# An antibody Fv against a Rhodospirillales anti-sigma factor antagonist

Target, the anti-sigma factor antagonist from a Rhodospirillales bacterium: MDLPSETTGDIVIISPAGRIDHNSAEVFTDAIVSHVDNCAESNQKAIIDMSGVTYMSSVGLRALMIAAKRSKELDVQIVVAGMQPEMKEIFEISRFHLIFDTYASVFDATTELSQ

Starting Fv, heavy (HC) and light (LC) chains each numbered sequentially: VH: EVQLVESGGGVVQPGRSLRLSCAASGFTFSKYNMHWVRQAPGKGPEWVAVISDSGGATHSADSVKGRFTISRDNSFNTLYLQMNSLGPEDTAVYYCAREEPRDLGGYIFFDIGFWGQGTLVTVSS VL: QSVLTQPPSVSGAPGQRVTISCTGSSSNIGGGDFVHWYQQLPGRAPKLLIFDNNKRPSGVPDRFSGSKSGTSASLAITGLQTEDEAYYYCQSNDDSTIRWVFGGGTKVTVL

Co-folded model of the target and the binder:
Amino acid sequence: MDLPSETTGDIVIISPAGRIDHNSAEVFTDAIVSHVDNCAESNQKAIIDMSGVTYMSSVGLRALMIAAKRSKELDVQIVVAGMQPEMKEIFEISRFHLIFDTYASVFDATTELSQ
Amino acid sequence: EVQLVESGGGVVQPGRSLRLSCAASGFTFSKYNMHWVRQAPGKGPEWVAVISDSGGATHSADSVKGRFTISRDNSFNTLYLQMNSLGPEDTAVYYCAREEPRDLGGYIFFDIGFWGQGTLVTVSS
Amino acid sequence: QSVLTQPPSVSGAPGQRVTISCTGSSSNIGGGDFVHWYQQLPGRAPKLLIFDNNKRPSGVPDRFSGSKSGTSASLAITGLQTEDEAYYYCQSNDDSTIRWVFGGGTKVTVL
């Protein structure tokens, strides 16, 4: 799957959507890691806009962990924004709120990263 | 010397309520997700519910959803299970259990690495 | 029925090798979720034996080993000893919702 993305200045906004489970996790992993690599090459920061994501399974969370590890290796700042209530629950139970800085909206995340 | 000590089990009639408690010691309780897991006689374990380290998120198995509520008090290092509308299918030993964070993304892969001794709940006319 | 399927019993003589299967589906083991194993001695609570498919916690002998392939996992016990007589349970997570799923258990009998 191609993840829709949009660039504003040095910030890339990546917008996955729908359910991310065992049916889509491999394609999702490849796509998000590719975005992290591109951000490293272009000296950009990334926002994962989760507003369109309705569910993420353990294998989907693993894809985010791979991306987080990759971003740390490449010194790319990556944050999460716009999570729906169920996703916030999943993040807290999985402790992903300790891995990613999270924001209520893409606007809030963009404002913080522009400083 | 991690310890988890359950209490509050007993014999109750169908339709009644019961509250289980679990006293935790030997570790920083507020840093761990906690679970209730039950085991009916002669059966394998059945996961019941999880609560996040802060208590801000909970999730329960479909078999108990709407009837059981997991909660915690991090000031008193205590985990709770409120069980309402009990039926015979709820008869089991109830274990308080600590989820173990693991290296290499110890935020994703959730084994239940430490279990208390259990408290027996019997639902019987 | 348990979401993960295990044989109800296996047996072996001291010193032999036994294996315990754990069969799931594409929504749990087959979807890439890790498998964990627990030992339950008679009258005791379960105790973690293997985590993350094949890793041993401190204090677990290397004669216990785990593996995973496809939708199934296996626990192997080599050099079987009389103290290994117990129930063994597998556990994983299910992709369809937030939940922890267990096998029904396998009794290991030492002859």

Every structure and binding outcome here is computed, and nothing has been measured.

## HC F110→L / LC D33→N / LC I98→P

With these replacements, the target is predicted to find the binder an essentially unchanged partner. LC N33 keeps the aspartate's hydrogen bond to target S58, so that bond apparently needs no charge. HC L110 and LC P98 give up packing on target S94 and I90, while HC F109 picks up target L61. The starting design remains the incumbent.

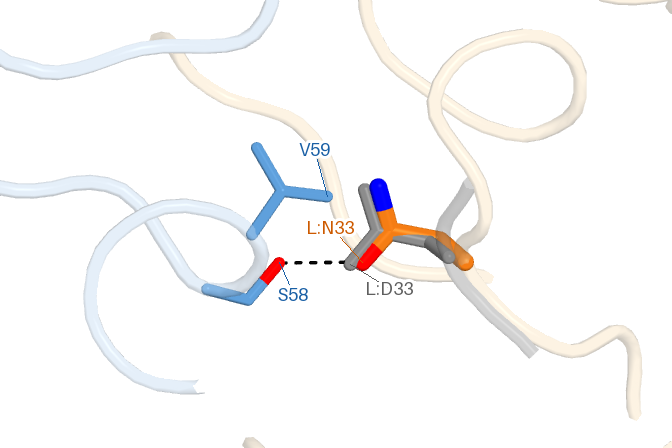
LC D33→N beside target S58 and V59, with the old side chain gray, the new one orange and target residues blue. Each close-up shows one of several predicted models, with close polar atoms joined by dashes; some don't hold up in repeat predictions, and the text doesn't count them.

## HC A57→V / LC F34→D / LC D95→L

The candidate's predicted affinity comes out about even with the incumbent's. LC D34 turns a glancing contact with target R62 into a salt bridge. LC L95 still packs on target S57 but loses the hydrogen bonds to H22, Y55 and S58, and HC V57 loses target I93. Gains and losses may cancel, and nothing is carried forward.

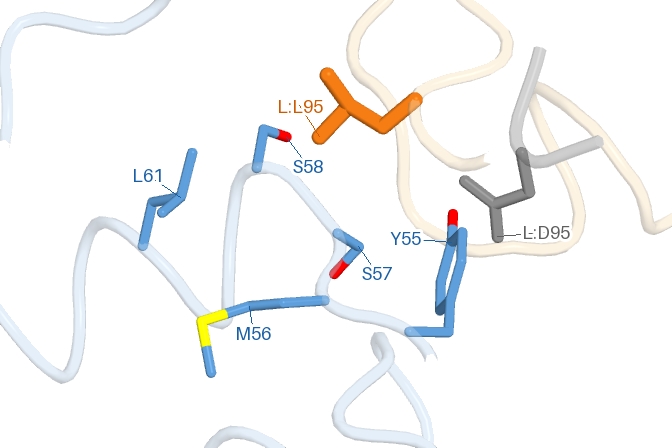
LC D95→L near target Y55, S57 and S58, with the old binder laid onto the new pose.

## HC S52→E / LC D33→M / LC D95→Y

This candidate brings a large predicted loss of affinity, and no reliable pose emerges. The old contacts suggest why. HC S52 hydrogen-bonds to target E92, where a glutamate would face its own charge, and both LC aspartates bond to target S58, a role that suits neither methionine nor a bulky ring well.

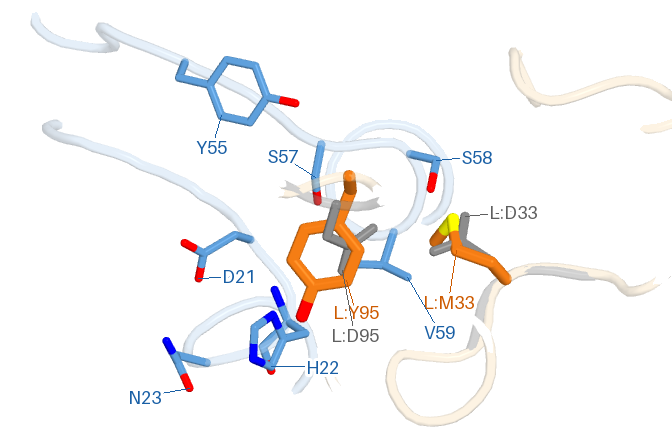
LC D95→Y and LC D33→M near target H22, Y55 and S58, with the variant laid onto the earlier pose.

## HC G56→L / HC F110→Y

Modelled binding strength seems level with the incumbent's. HC L56 only brushes target E92, losing the glycine's backbone hydrogen bond, and HC S52 loses its bond there too. HC Y110 leaves target S94 and grazes R95. The contacts do not explain why this costs so little, and the incumbent stays.

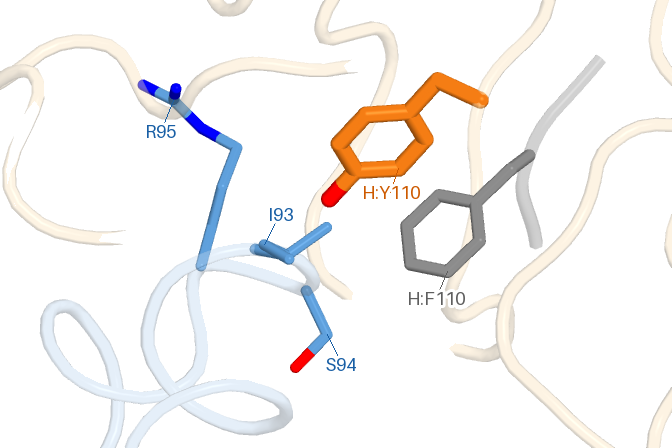
HC F110→Y beside target I93, S94 and R95.

## HC S54→V / HC G105→S / LC F34→Y

The target is expected to bind this candidate about as tightly as the incumbent, which stays. HC V54 lacks the hydroxyl that bonded to target E92, and LC Y34 loses a faint touch on target R62. Perhaps in compensation, HC S105 reaches target K69, where glycine only skimmed M65.

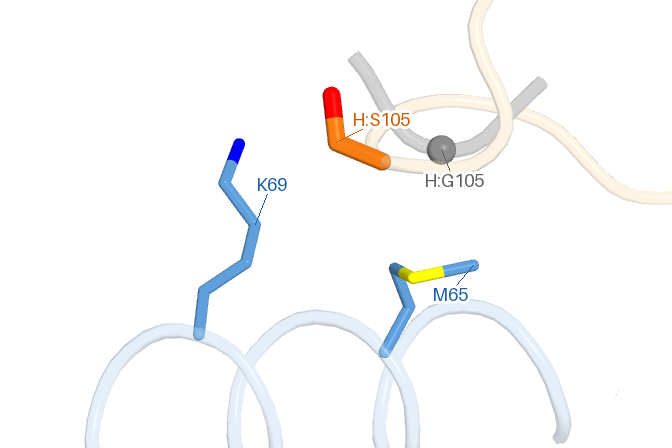
HC G105→S beside target M65 and K69.

## LC D95→L / LC S96→L

Predicted affinity comes out behind the incumbent's. LC L96 now packs on target Y55, but LC L95 trades the aspartate's hydrogen bonds for weak touches on target S58, L61 and I90. HC V50 and A57 also lose target I93 and E89. Since LC D95→L appeared earlier in an even result, its cost probably depends on the accompanying replacements.

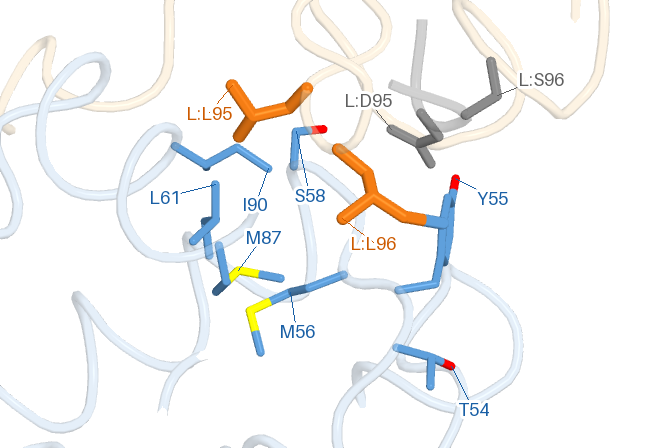
LC D95→L and LC S96→L near target Y55, S58, L61 and I90, with the old binder laid onto the new pose.

## HC Y107→F / LC S96→T

The prediction is parity, leaving the incumbent in place. Without its hydroxyl, the HC 107 ring packs on target R62 instead of R95 and I99, perhaps an even exchange. LC T96, like serine, lies only loosely against target R19 and Y55.

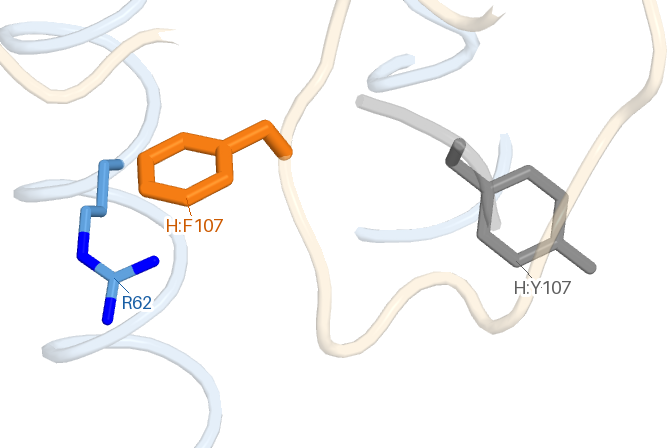
HC Y107→F beside target R62, with the old binder laid onto the new pose.

## HC N33→S / HC S54→D

Computed binding strength is lower than the incumbent's. HC S33 preserves the hydrogen bond to the backbone of target I93, but HC D54 no longer bonds to target E92. The pose shifts, HC S52 also loses its bond to E92, and HC A57 leaves target E89 and I93. Repulsion between carboxylates is a plausible cause, as neutral valine at HC 54 was tolerated.

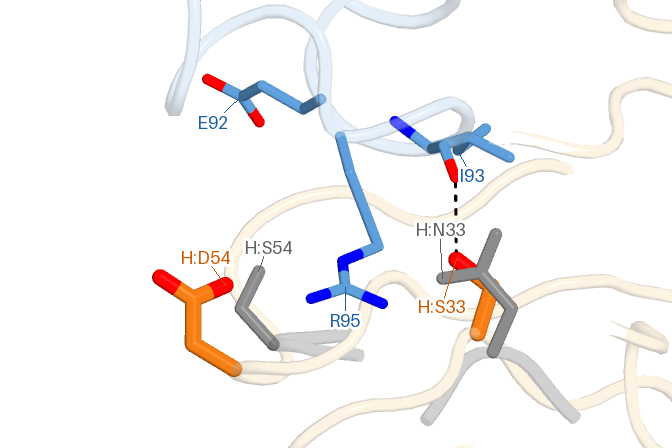
HC N33→S and HC S54→D near target E92, I93 and R95.

## HC Y32→G / HC S54→A / LC S26→N

The target is predicted to find this an equivalent partner, so the incumbent holds. HC 32 and LC 26 remain marginal contacts of target R95 and H22. HC A54 drops the hydrogen bond to target E92, again suggesting that this bond is dispensable when the replacement is neutral.

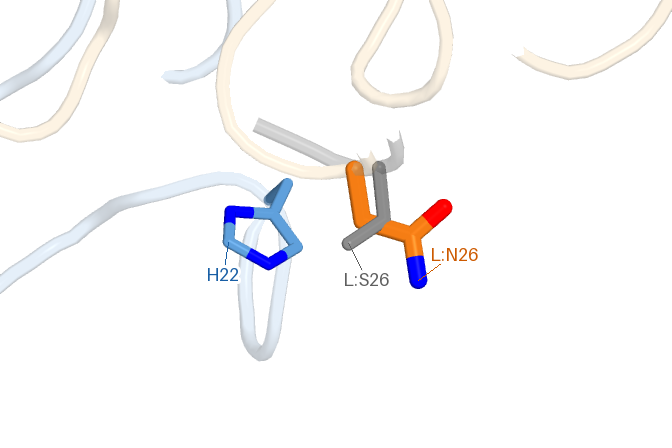
LC S26→N beside target H22.

## HC Y32→Q / HC S52→D / HC Y107→H

Predicted affinity falls far behind, and the complex cannot be modelled with confidence. HC Y32 only grazed target R95, while HC Y107 packed on R95 and I99. Suspicion falls on HC D52, which again puts an acid where serine bonded to target E92, although no candidate isolates it.

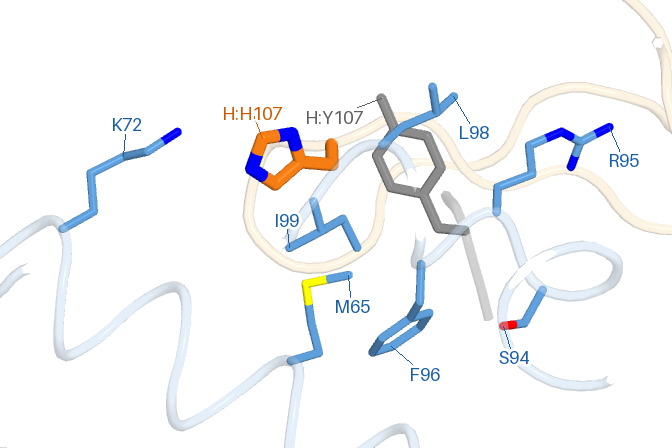
HC Y107→H near target R95, F96 and I99, with the variant laid onto the earlier pose.

## HC G105→E / LC I98→F

This pair gives a predicted affinity gain and becomes the incumbent. HC E105 forms a salt bridge with target K69, which glycine could not offer. Where isoleucine packed only on target I90, LC F98 covers Y55, I90 and I93 and adds a backbone hydrogen bond to Y55. The larger ring seems to fill this hydrophobic patch better, though either replacement may contribute.

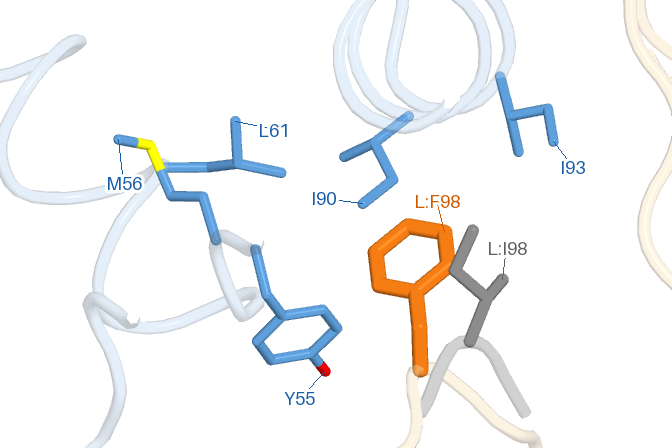
LC I98→F among target Y55, L61, I90 and I93.

## HC F109→Q / LC S26→R / LC F34→D

Modelled binding strength rises above the incumbent's, and all three replacements are carried forward. The contacts do not explain it. LC R26 keeps serine's backbone hydrogen bond to target H22, HC Q109 gives up packing on target S94, and LC D34 makes no lasting contact in this pose. HC E105 even loses its bridge to target K69.

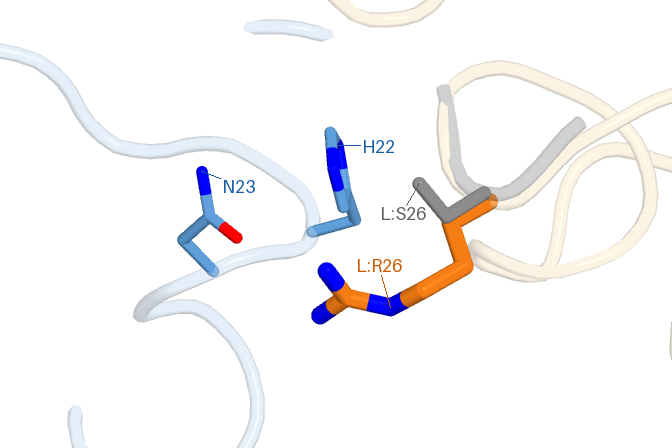
LC S26→R beside target H22 and N23.

## HC D53→S / LC F98→I

The target is predicted to find this candidate a looser partner. Restoring isoleucine shrinks the LC 98 footprint from target Y55, S57, L61, I90 and I93 to I90 alone. HC S53 removes a like-charge approach to target E92, but also a salt bridge with R95. The result fits a need for the ring without isolating it, and the incumbent keeps both residues.

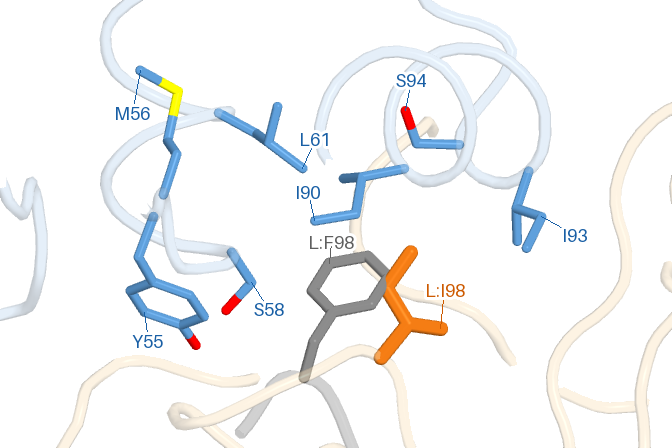
LC F98→I among target Y55, L61, I90 and I93.

## HC D53→E / HC T58→M / LC D95→H

Predicted affinity comes out far behind the incumbent's. HC E53 retains the bridge to target R95, and HC M58, like threonine, only skims target E89 and I93. LC H95 keeps its backbone bond to target Y55 but loses the hydrogen bonds to H22, S57 and V59, and LC R26 loses its bond to H22. Disruption of this polar network is the likeliest cause.

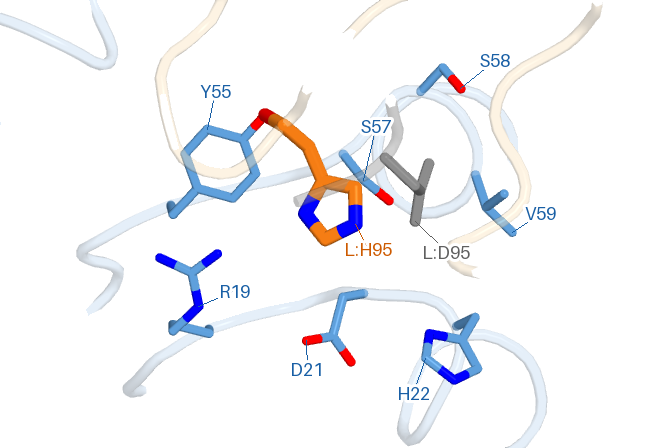
LC D95→H near target H22, Y55, S57 and V59.

## HC A57→S / LC D33→N

The computed result is a loss of affinity. LC N33 again holds target S58, and HC S57 keeps alanine's packing while adding a hydrogen bond to target E92. However, HC S52 and G56 lose their bonds to E92, and LC D95 loses its bond to the backbone of target V59. The new hydroxyl may compete with existing donors instead of adding to them.

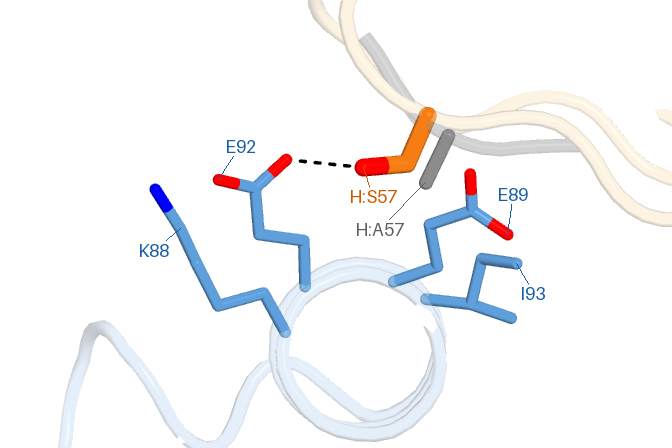
HC A57→S beside target E89, E92 and I93.

## HC F110→L / LC S96→N

Predicted binding strength is higher, making this candidate the incumbent. The replaced positions explain little: HC L110 leaves target S94 and only brushes S58, while LC N96 keeps the backbone bond to target R19. Elsewhere, HC E105 bridges to target K72 and LC F98 gains target S58, though HC G56 loses its bond to E92. The smaller leucine may let its neighbours settle more favorably.

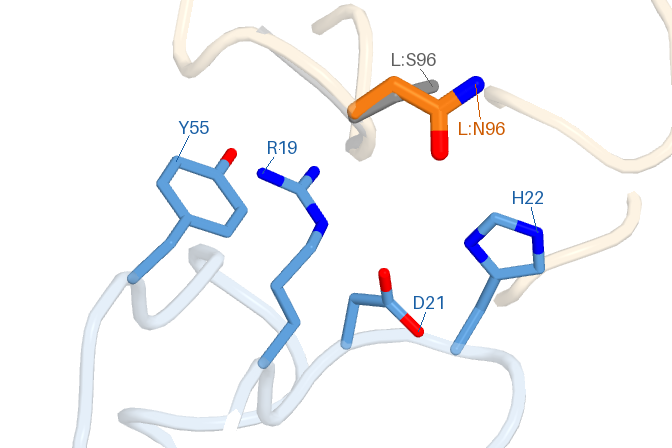
LC S96→N near target R19, H22 and Y55.

## LC R26→S / LC F98→D

The target is expected to find this a far looser partner. LC D98 makes no stable contact where the ring packed on target Y55, S57, S58, L61 and I90, and LC S26 retains only a light touch on target H22. The bridge from HC E105 to target K72 also disappears. Putting a charge against a hydrophobic patch probably does most of the damage.

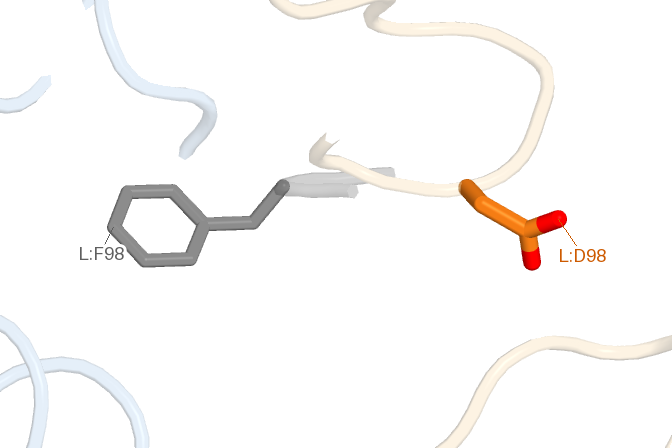
LC F98→D, with the old binder laid onto the new pose and no target residue close enough to draw.

## The resulting design and what the target favors

The best design carries HC G105→E / HC F109→Q / HC F110→L / LC S26→R / LC F34→D / LC S96→N / LC I98→F. Its interface is modelled with confidence, and its predicted binding is far stronger than the starting design's.

Final sequence: VH: EVQLVESGGGVVQPGRSLRLSCAASGFTFSKYNMHWVRQAPGKGPEWVAVISDSGGATHSADSVKGRFTISRDNSFNTLYLQMNSLGPEDTAVYYCAREEPRDLEGYIQLDIGFWGQGTLVTVSS VL: QSVLTQPPSVSGAPGQRVTISCTGSRSNIGGGDDVHWYQQLPGRAPKLLIFDNNKRPSGVPDRFSGSKSGTSASLAITGLQTEDEAYYYCQSNDDNTFRWVFGGGTKVTVL

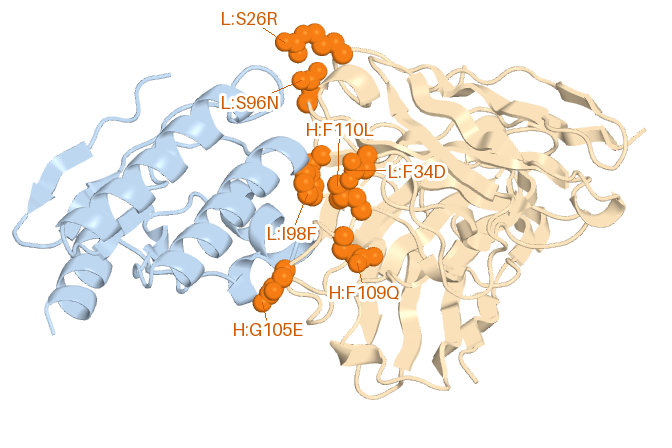
The whole final complex, with the target pale blue, the binder pale orange and side chains that differ from the start as orange spheres.

The predictions favor phenylalanine at LC 98, against target Y55, L61 and I90, over isoleucine and especially aspartate. Beside it they favor aspartate at LC 95, hydrogen-bonded to target H22, Y55 and S57. Leucine there gives mixed results, and histidine and tyrosine appear only in large predicted losses.

Around target E92 and I93, the models favor small neutral side chains: serine at HC 52, alanine at HC 57, and serine, alanine or valine at HC 54. HC N33 bonds to the backbone of target I93, and HC I108 supplies hydrophobic packing on target L61 and F96. Acids find partners at HC 105, with target K69 or K72, and at LC 34, with target R62, although these bridges vary between poses.

The replacements were all tested in combination, so individual credit remains an inference. On that evidence, the predictions argue against acids at HC 52 or 54, rings at LC 95 and a negative charge at LC 98.